Substitutions in a minibinder against a Roseobacteraceae FkbM domain protein

The target is a methyltransferase FkbM domain-containing protein from Roseobacteraceae.

Target sequence: MKQIVDVGMCEGNDTDFYLKKGFKVLSIEALPSNADQARKRFKKELKSGQLEIMQAAATETAGEDVTLWVNPHNPGGNMVLPQEVAEKRGESITVKSTNWQDIVSKVGEVYYCKIDIERQEIPFLRSFTVETRPKYISAECYFFEIVEYLHHQLGYTKFKFVNQTILFNFKAPNPALEGNYVENHVFQHASGFFGKEVPGPKWCDFDEIREVWETINHIKTYETVMWPGNFFDIHATT

Starting minibinder sequence: KGFDDLTEEELEEVVDRLRKIYQIKKDSGLSQEEIEKKASIVLLYTLPKGMYMTEEEAENLVKEVVEELEKEQ

Folding the sequences together gives this model.
């Protein structure tokens, strides 16, 4: 059974999908209340050992106390911030950090890792190595720097963007290309399909995906209609 | 909403986006063949909310529109 790591589990909607696909899942969630609710939601999968939940903030260095600003309006919008900044923003809590070395030490080889951790993507990626990187990885892509890091530092060579505004237009392939076929799954606050099932055009090389990014951003300077810049997930593989 | 179900207004919106993609790539010095090859990928990422196209539909539309735009040059 292949291993998925869900970093930034939040409500657990992506975790739920990965479990239905038949994968082992380690889910990382920094906010204790989100983690507690997820433990209630997934009691069966925790008991069977298909799911494990780690309450921690994913960043570069493991085992440190970090400050998590608690977003009063969005349970998925919590951020690790410097203590002074977090305290000025509002309520904050202290949580322990984890990193990729801790994760791999716990679960071994990882097939797919989803990263959605509100501005800690690059620090967390710094804990990856070419030797321990997952076969497939995804991250919310606010800046092309994430794609550059995946390519130049971690050696990924094939890329796709997934536009979140059209995610619900895609149907799961049947027969499934990853794990079990899951019919009519409703994606809500989720990254969705992964691995061989990532929808959209063919996998691009680095130069091609850069051209896609640059063209999309150039269009935004001419358009009065909002383009979903914050809705692109980058998926990478070799 | 699939490509075959688009209204005339919705199809015009898609074509207008494609014209912008074309102009950007033309201004960058790409040949017609290069534009046709690359534009369908960008179009698929930039569809209006709730719209869907297959890769083949996008490639066919791109080829048709780019051929027309090249004749206007």

All structures and binding outcomes described here are computed predictions, not measurements.

With the K20L substitution, binding is expected to increase relative to the starting design. Binder Lys20 forms a salt bridge with target Glu223, whereas Leu20 rests against target Ile219 and Tyr222. Covering this nonpolar surface is probably worth more than the charge pair. The mutant becomes the incumbent, the best design so far, on which subsequent substitutions are made.

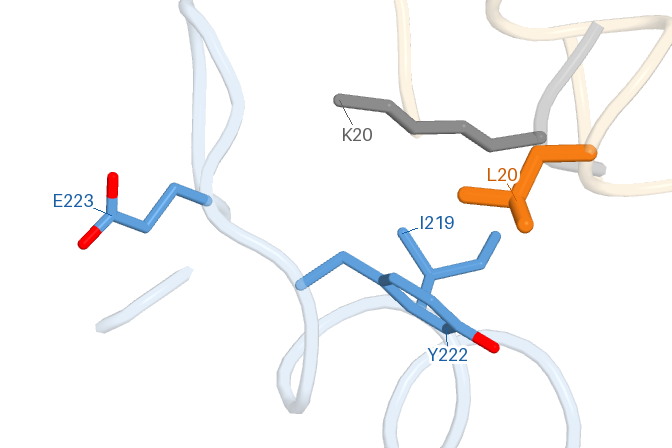
K20L with target Ile219, Tyr222 and Glu223, showing the old side chain in gray, the new one in orange and target residues in blue. Only one of the repeated predictions is pictured each time, with dashes for its possible hydrogen bonds; a bond that most other predictions lack is treated as absent in the text.

Computationally, the mutant carrying L20Q and P48D binds less favorably than the incumbent. Gln20 only grazes target Ile219 and Glu223, and Asp48, replacing a loop proline with no steady contact, only brushes target Pro228. Loss of the leucine packing is a plausible cause, although the two effects cannot be separated. Neither substitution is kept.

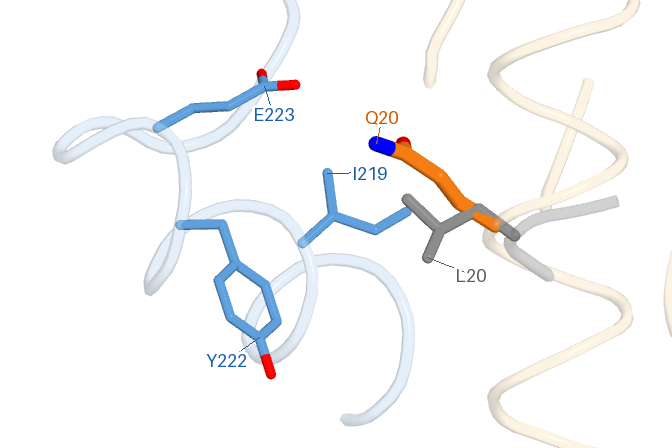
L20Q with target Ile219, Tyr222 and Glu223.

According to the prediction, the K25Y mutant binds better than the incumbent. Binder Lys25 makes a salt bridge to target Glu211 and a hydrogen bond to Thr215, while Tyr25 lies against Ile219. The pose shifts, so that binder Lys37 pairs with Glu211 and binder Lys38 meets Thr215, though some packing is lost elsewhere. The ring seems to add nonpolar contact while other lysines take over the former partners. K25Y is carried forward.

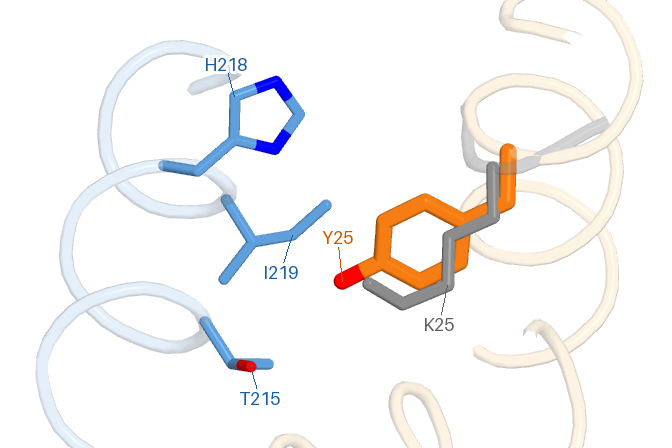
K25Y with target Thr215, His218 and Ile219, the old binder superposed on the new pose.

Once R17H and K37L are introduced, binding is expected to fall far below that of the incumbent. Binder Arg17 normally touches target Trp227 and hydrogen-bonds to the Met226 backbone, and binder Lys37 supplies the salt bridge to Glu211. The mutant cannot be placed reliably on the target, so its contacts are unknown and either change could be responsible. Both are discarded.

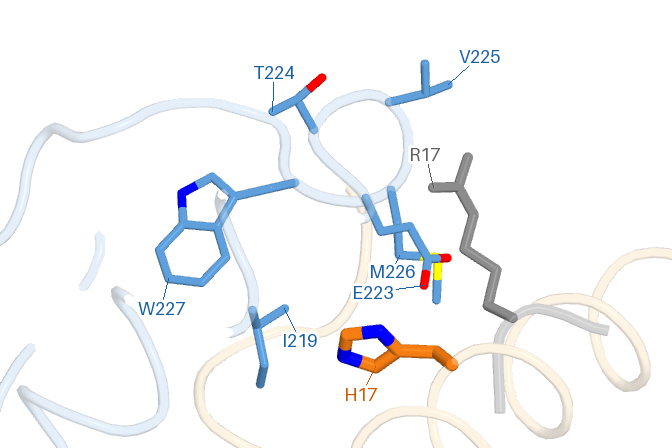
R17H with target Ile219 and Glu223 through Trp227.

The mutant carrying S28E and M51S is computed to bind more favorably than the incumbent. Binder Ser28 has no steady partner, but the longer Glu28 hydrogen-bonds to target His218 and Tyr222. In the binder loop, Met51 bonds to target Asn169 through its backbone, whereas Ser51 both hydrogen-bonds to Asn169 and nestles against it and Phe170. Either site could account for the gain, and both substitutions are retained.

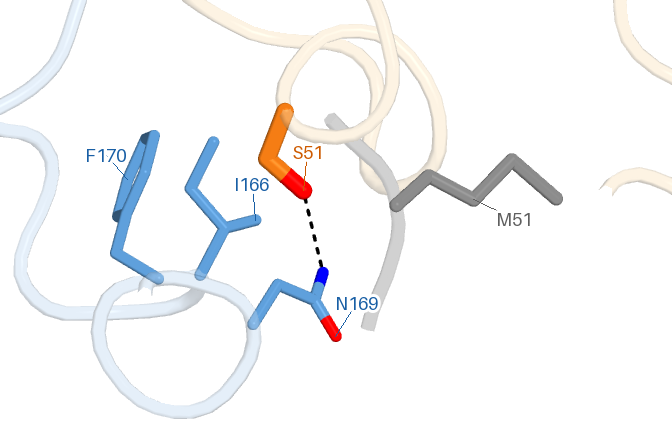
M51S with target Ile166, Asn169 and Phe170, the old binder superposed on the new pose.

The prediction has the Y45V mutant binding far worse than the incumbent. Binder Tyr45 sits among target Phe161, Pro201, Val212 and Ile216, of which valine reaches only Ile216. The pose also shifts, separating binder Tyr25 from Ile219 and binder Glu28 from His218. This suggests that the large ring fills a hydrophobic pocket and helps orient the whole binder. Tyr45 stays.

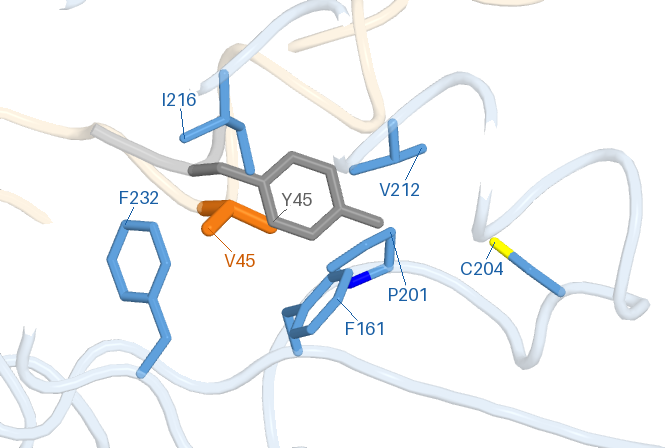
Y45V with target Phe161, Pro201, Cys204, Val212, Ile216 and Phe232.

With V42W, binding is expected to decrease sharply relative to the incumbent. Binder Val42 contacts target Ile219. Tryptophan keeps that contact and adds target Met226, but binder Ile24 loses its hold on Ile219. The indole may be too bulky here, although the contacts alone do not explain so large a decline. Val42 is kept.

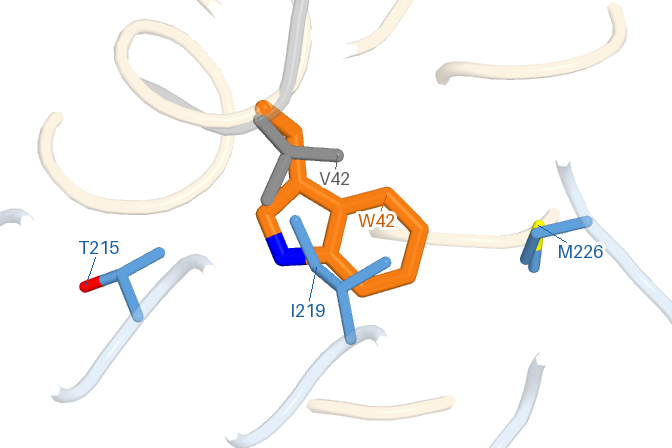
V42W with target Thr215, Ile219 and Met226.

Computationally, the mutant carrying E28F and I41H binds much less favorably than the incumbent. No trustworthy pose emerges. Phenylalanine cannot reproduce the hydrogen bonds from binder Glu28 to target His218 and Tyr222, and histidine puts a polar ring where binder Ile41 meets target Val212 and Thr215. Either change could be damaging, and neither is adopted.

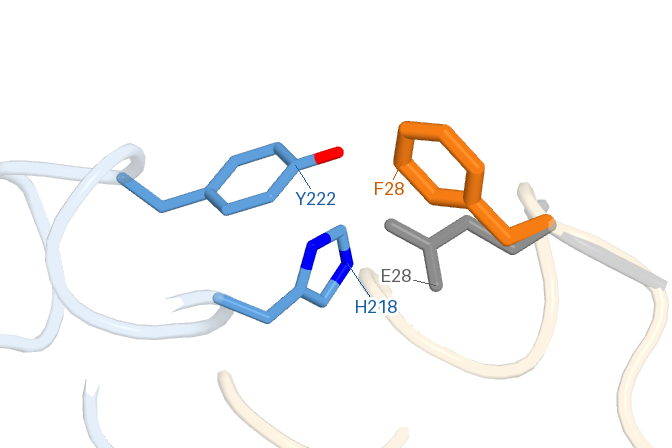
E28F with target His218 and Tyr222, the mutant superposed on the earlier design's pose.

According to the prediction, the S51F mutant binds worse than the incumbent. Phe51 makes a backbone hydrogen bond to target Asn169 but lacks the serine's close fit against Asn169 and Phe170. Binder Pro48 also loses its backbone bond to Asn169, and binder Glu55 leaves target Lys202. A small residue probably lets this loop settle closer to the target, and Ser51 remains.

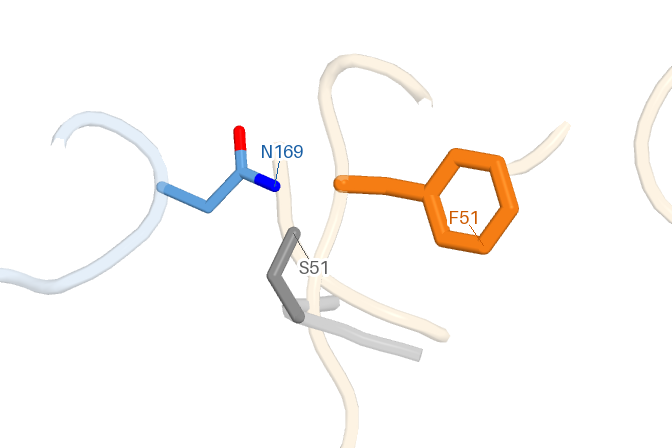
S51F with target Asn169, the old binder superposed on the new pose.

When Y25F and S51F are combined, binding is expected to decrease relative to the incumbent. Phe25 covers target Ile219 as the tyrosine does, while Phe51 scarcely reaches target Asn169 and the backbone bond from binder Pro48 is again lost. Because S51F alone is unfavorable, the result does not show that the Tyr25 hydroxyl matters. Neither substitution is retained.

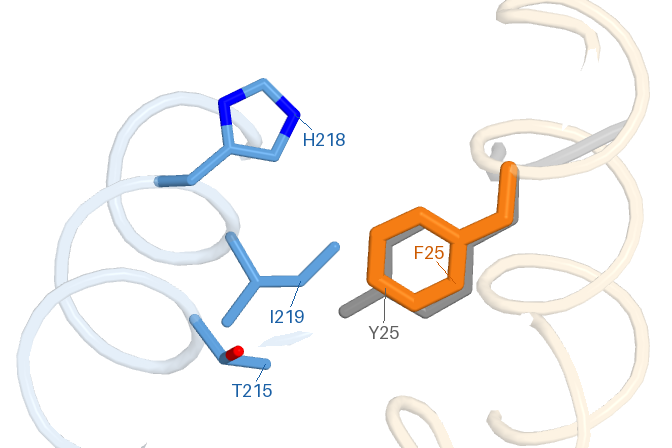
Y25F with target Thr215, His218 and Ile219.

The mutant carrying P48Q is computed to bind comparably to the incumbent. Gln48 preserves the proline's backbone hydrogen bond to target Asn169 and adds contact with target Ile166, without evident benefit. A main-chain interaction can survive a change of side chain, which may explain the tolerance. The incumbent keeps Pro48.

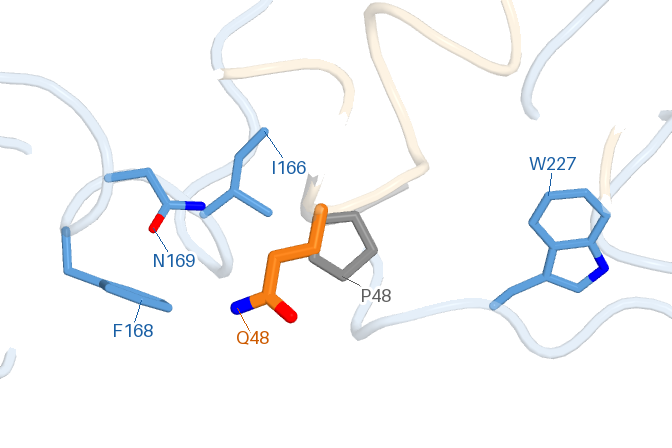
P48Q with target Ile166, Phe168, Asn169 and Trp227.

In the prediction, the L20M mutant binds about as well as the incumbent. By this stage binder Leu20 only skims target Thr224, and methionine makes similarly light contact with Thr224 and Val225. The position now appears peripheral, so that exchanging these nonpolar side chains changes little. Leu20 stays.

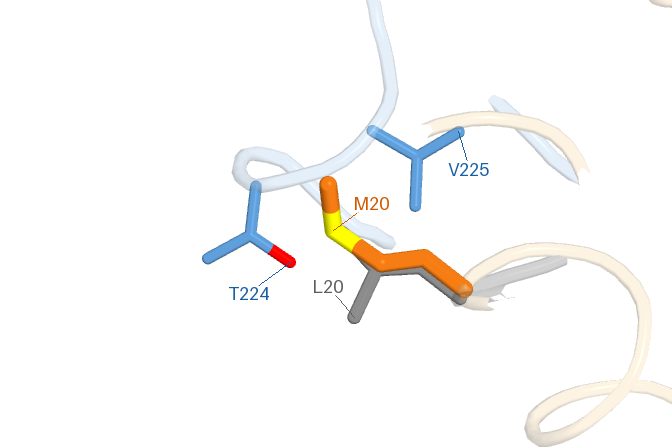
L20M with target Thr224 and Val225.

With R17K and L44W, binding is expected to weaken relative to the incumbent. Binder Arg17 lightly touches target Val225, Met226 and Trp227, but lysine grazes only Met226. Trp44 extends the leucine's contact with target Pro201 to Phe170 and Gly200. Beside it, binder Tyr45 loses Pro201 and its backbone bond to target Asn163 while gaining other contacts. The cost could lie in this rearrangement or in losing the arginine, and both substitutions are dropped.

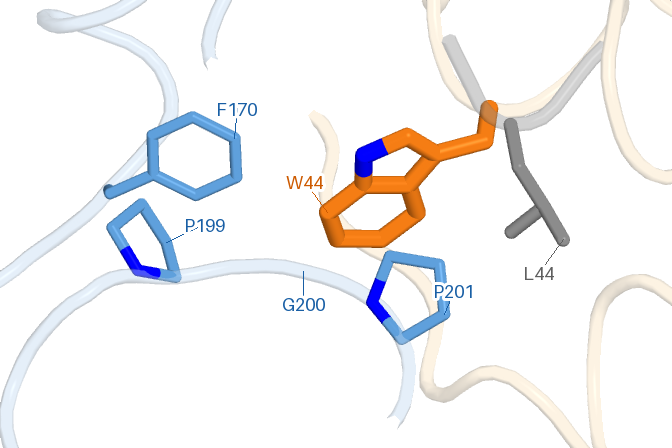
L44W with target Phe170, Pro199, Gly200 and Pro201.

Computationally, the mutant carrying I21W and L47W binds more favorably than the incumbent. Binder Ile21 contacts target Val225, whereas Trp21 spans Ile219, Val225 and Trp227 and hydrogen-bonds to the Val225 backbone. Binder Leu47 hardly reaches target Ile166, whereas Trp47 lies against Trp227. Binder Glu13 and Arg17 also gain hydrogen bonds, to Trp227 and the Thr224 backbone respectively, although a few contacts elsewhere are lost. Enclosing this nonpolar target loop probably explains the gain, but neither tryptophan can be credited alone. Both are carried forward.

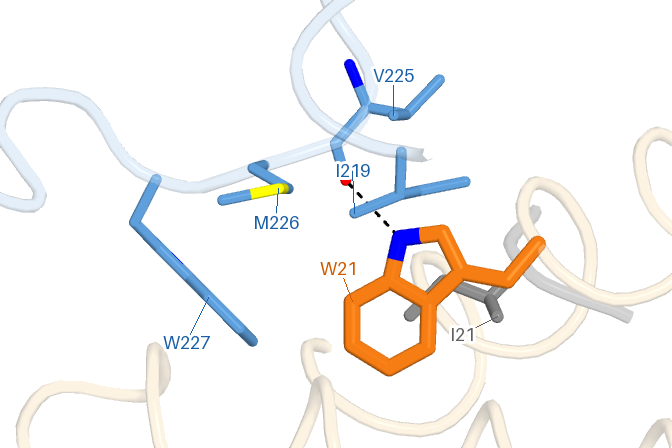
I21W with target Ile219, Val225, Met226 and Trp227.

According to the prediction, the mutant with I41Y and Y45L binds far worse than the incumbent. Tyr41 keeps the isoleucine's contact with target Val212 but loses Thr215. Leu45 retains the backbone bond to target Asn163 and touches Ile216, Ile219 and Phe232, yet no longer reaches Phe161, Pro201 or Val212. Binder Trp21 also parts from target Trp227. An underfilled pocket would agree with Y45V, though Tyr41 may contribute. Neither substitution is kept.

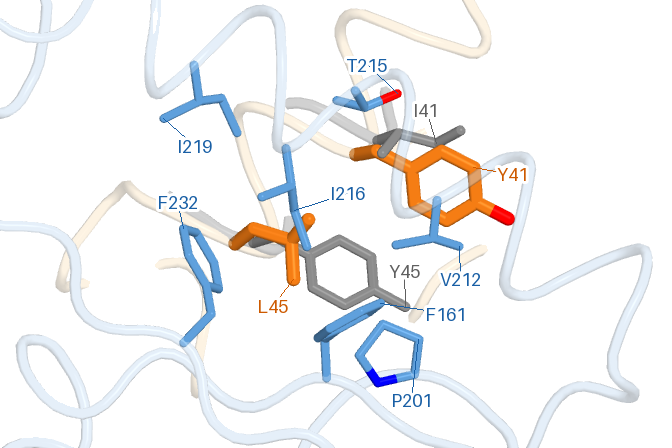
Y45L and I41Y with target Phe161, Pro201, Val212, Thr215, Ile216, Ile219 and Phe232.

The best design overall carries K20L, I21W, K25Y, S28E, L47W and M51S. Its interface is modelled with confidence, and it is predicted to bind far better than the starting design.

Final minibinder sequence: KGFDDLTEEELEEVVDRLRLWYQIYKDEGLSQEEIEKKASIVLLYTWPKGSYMTEEEAENLVKEVVEELEKEQ

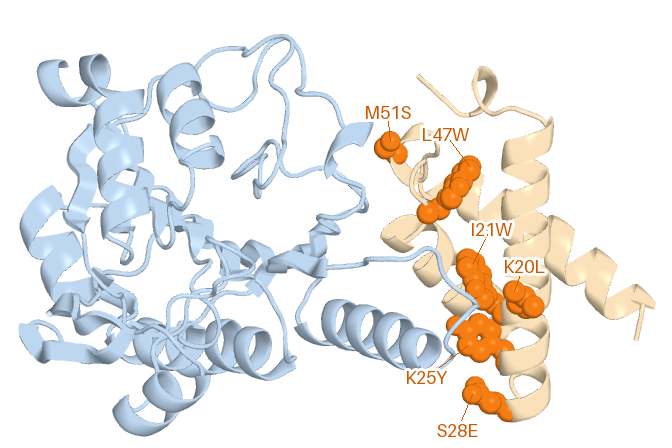
The final complex, with the target in pale blue, the binder in pale orange and side chains that differ from the start as orange spheres.

The predictions favor a binder that fills the target pocket of Phe161, Pro201, Val212, Ile216 and Phe232 with a large aromatic residue, here Tyr45, supported by aliphatic residues at binder positions 41, 42 and 44. They also favor aromatic coverage of target Ile219, Val225 and Trp227, provided by Tyr25 and the jointly introduced Trp21 and Trp47, with leucine or methionine at position 20. Around this core, the preferred design sets Glu28 against target His218 and Tyr222, Lys37 against target Glu211, Arg17 along the target loop from Thr224 to Trp227, and a small polar Ser51 against target Asn169.

The clearest changes to avoid are a smaller aliphatic residue at binder position 45 and bulky rings at positions 42 and 51. Replacing Arg17, Glu28, Lys37, Ile41 or Leu44 also looks unfavorable, although that evidence comes only from paired substitutions. Added bulk is predicted to help where it covers accessible nonpolar surface, and additional contacts alone do not ensure stronger predicted binding.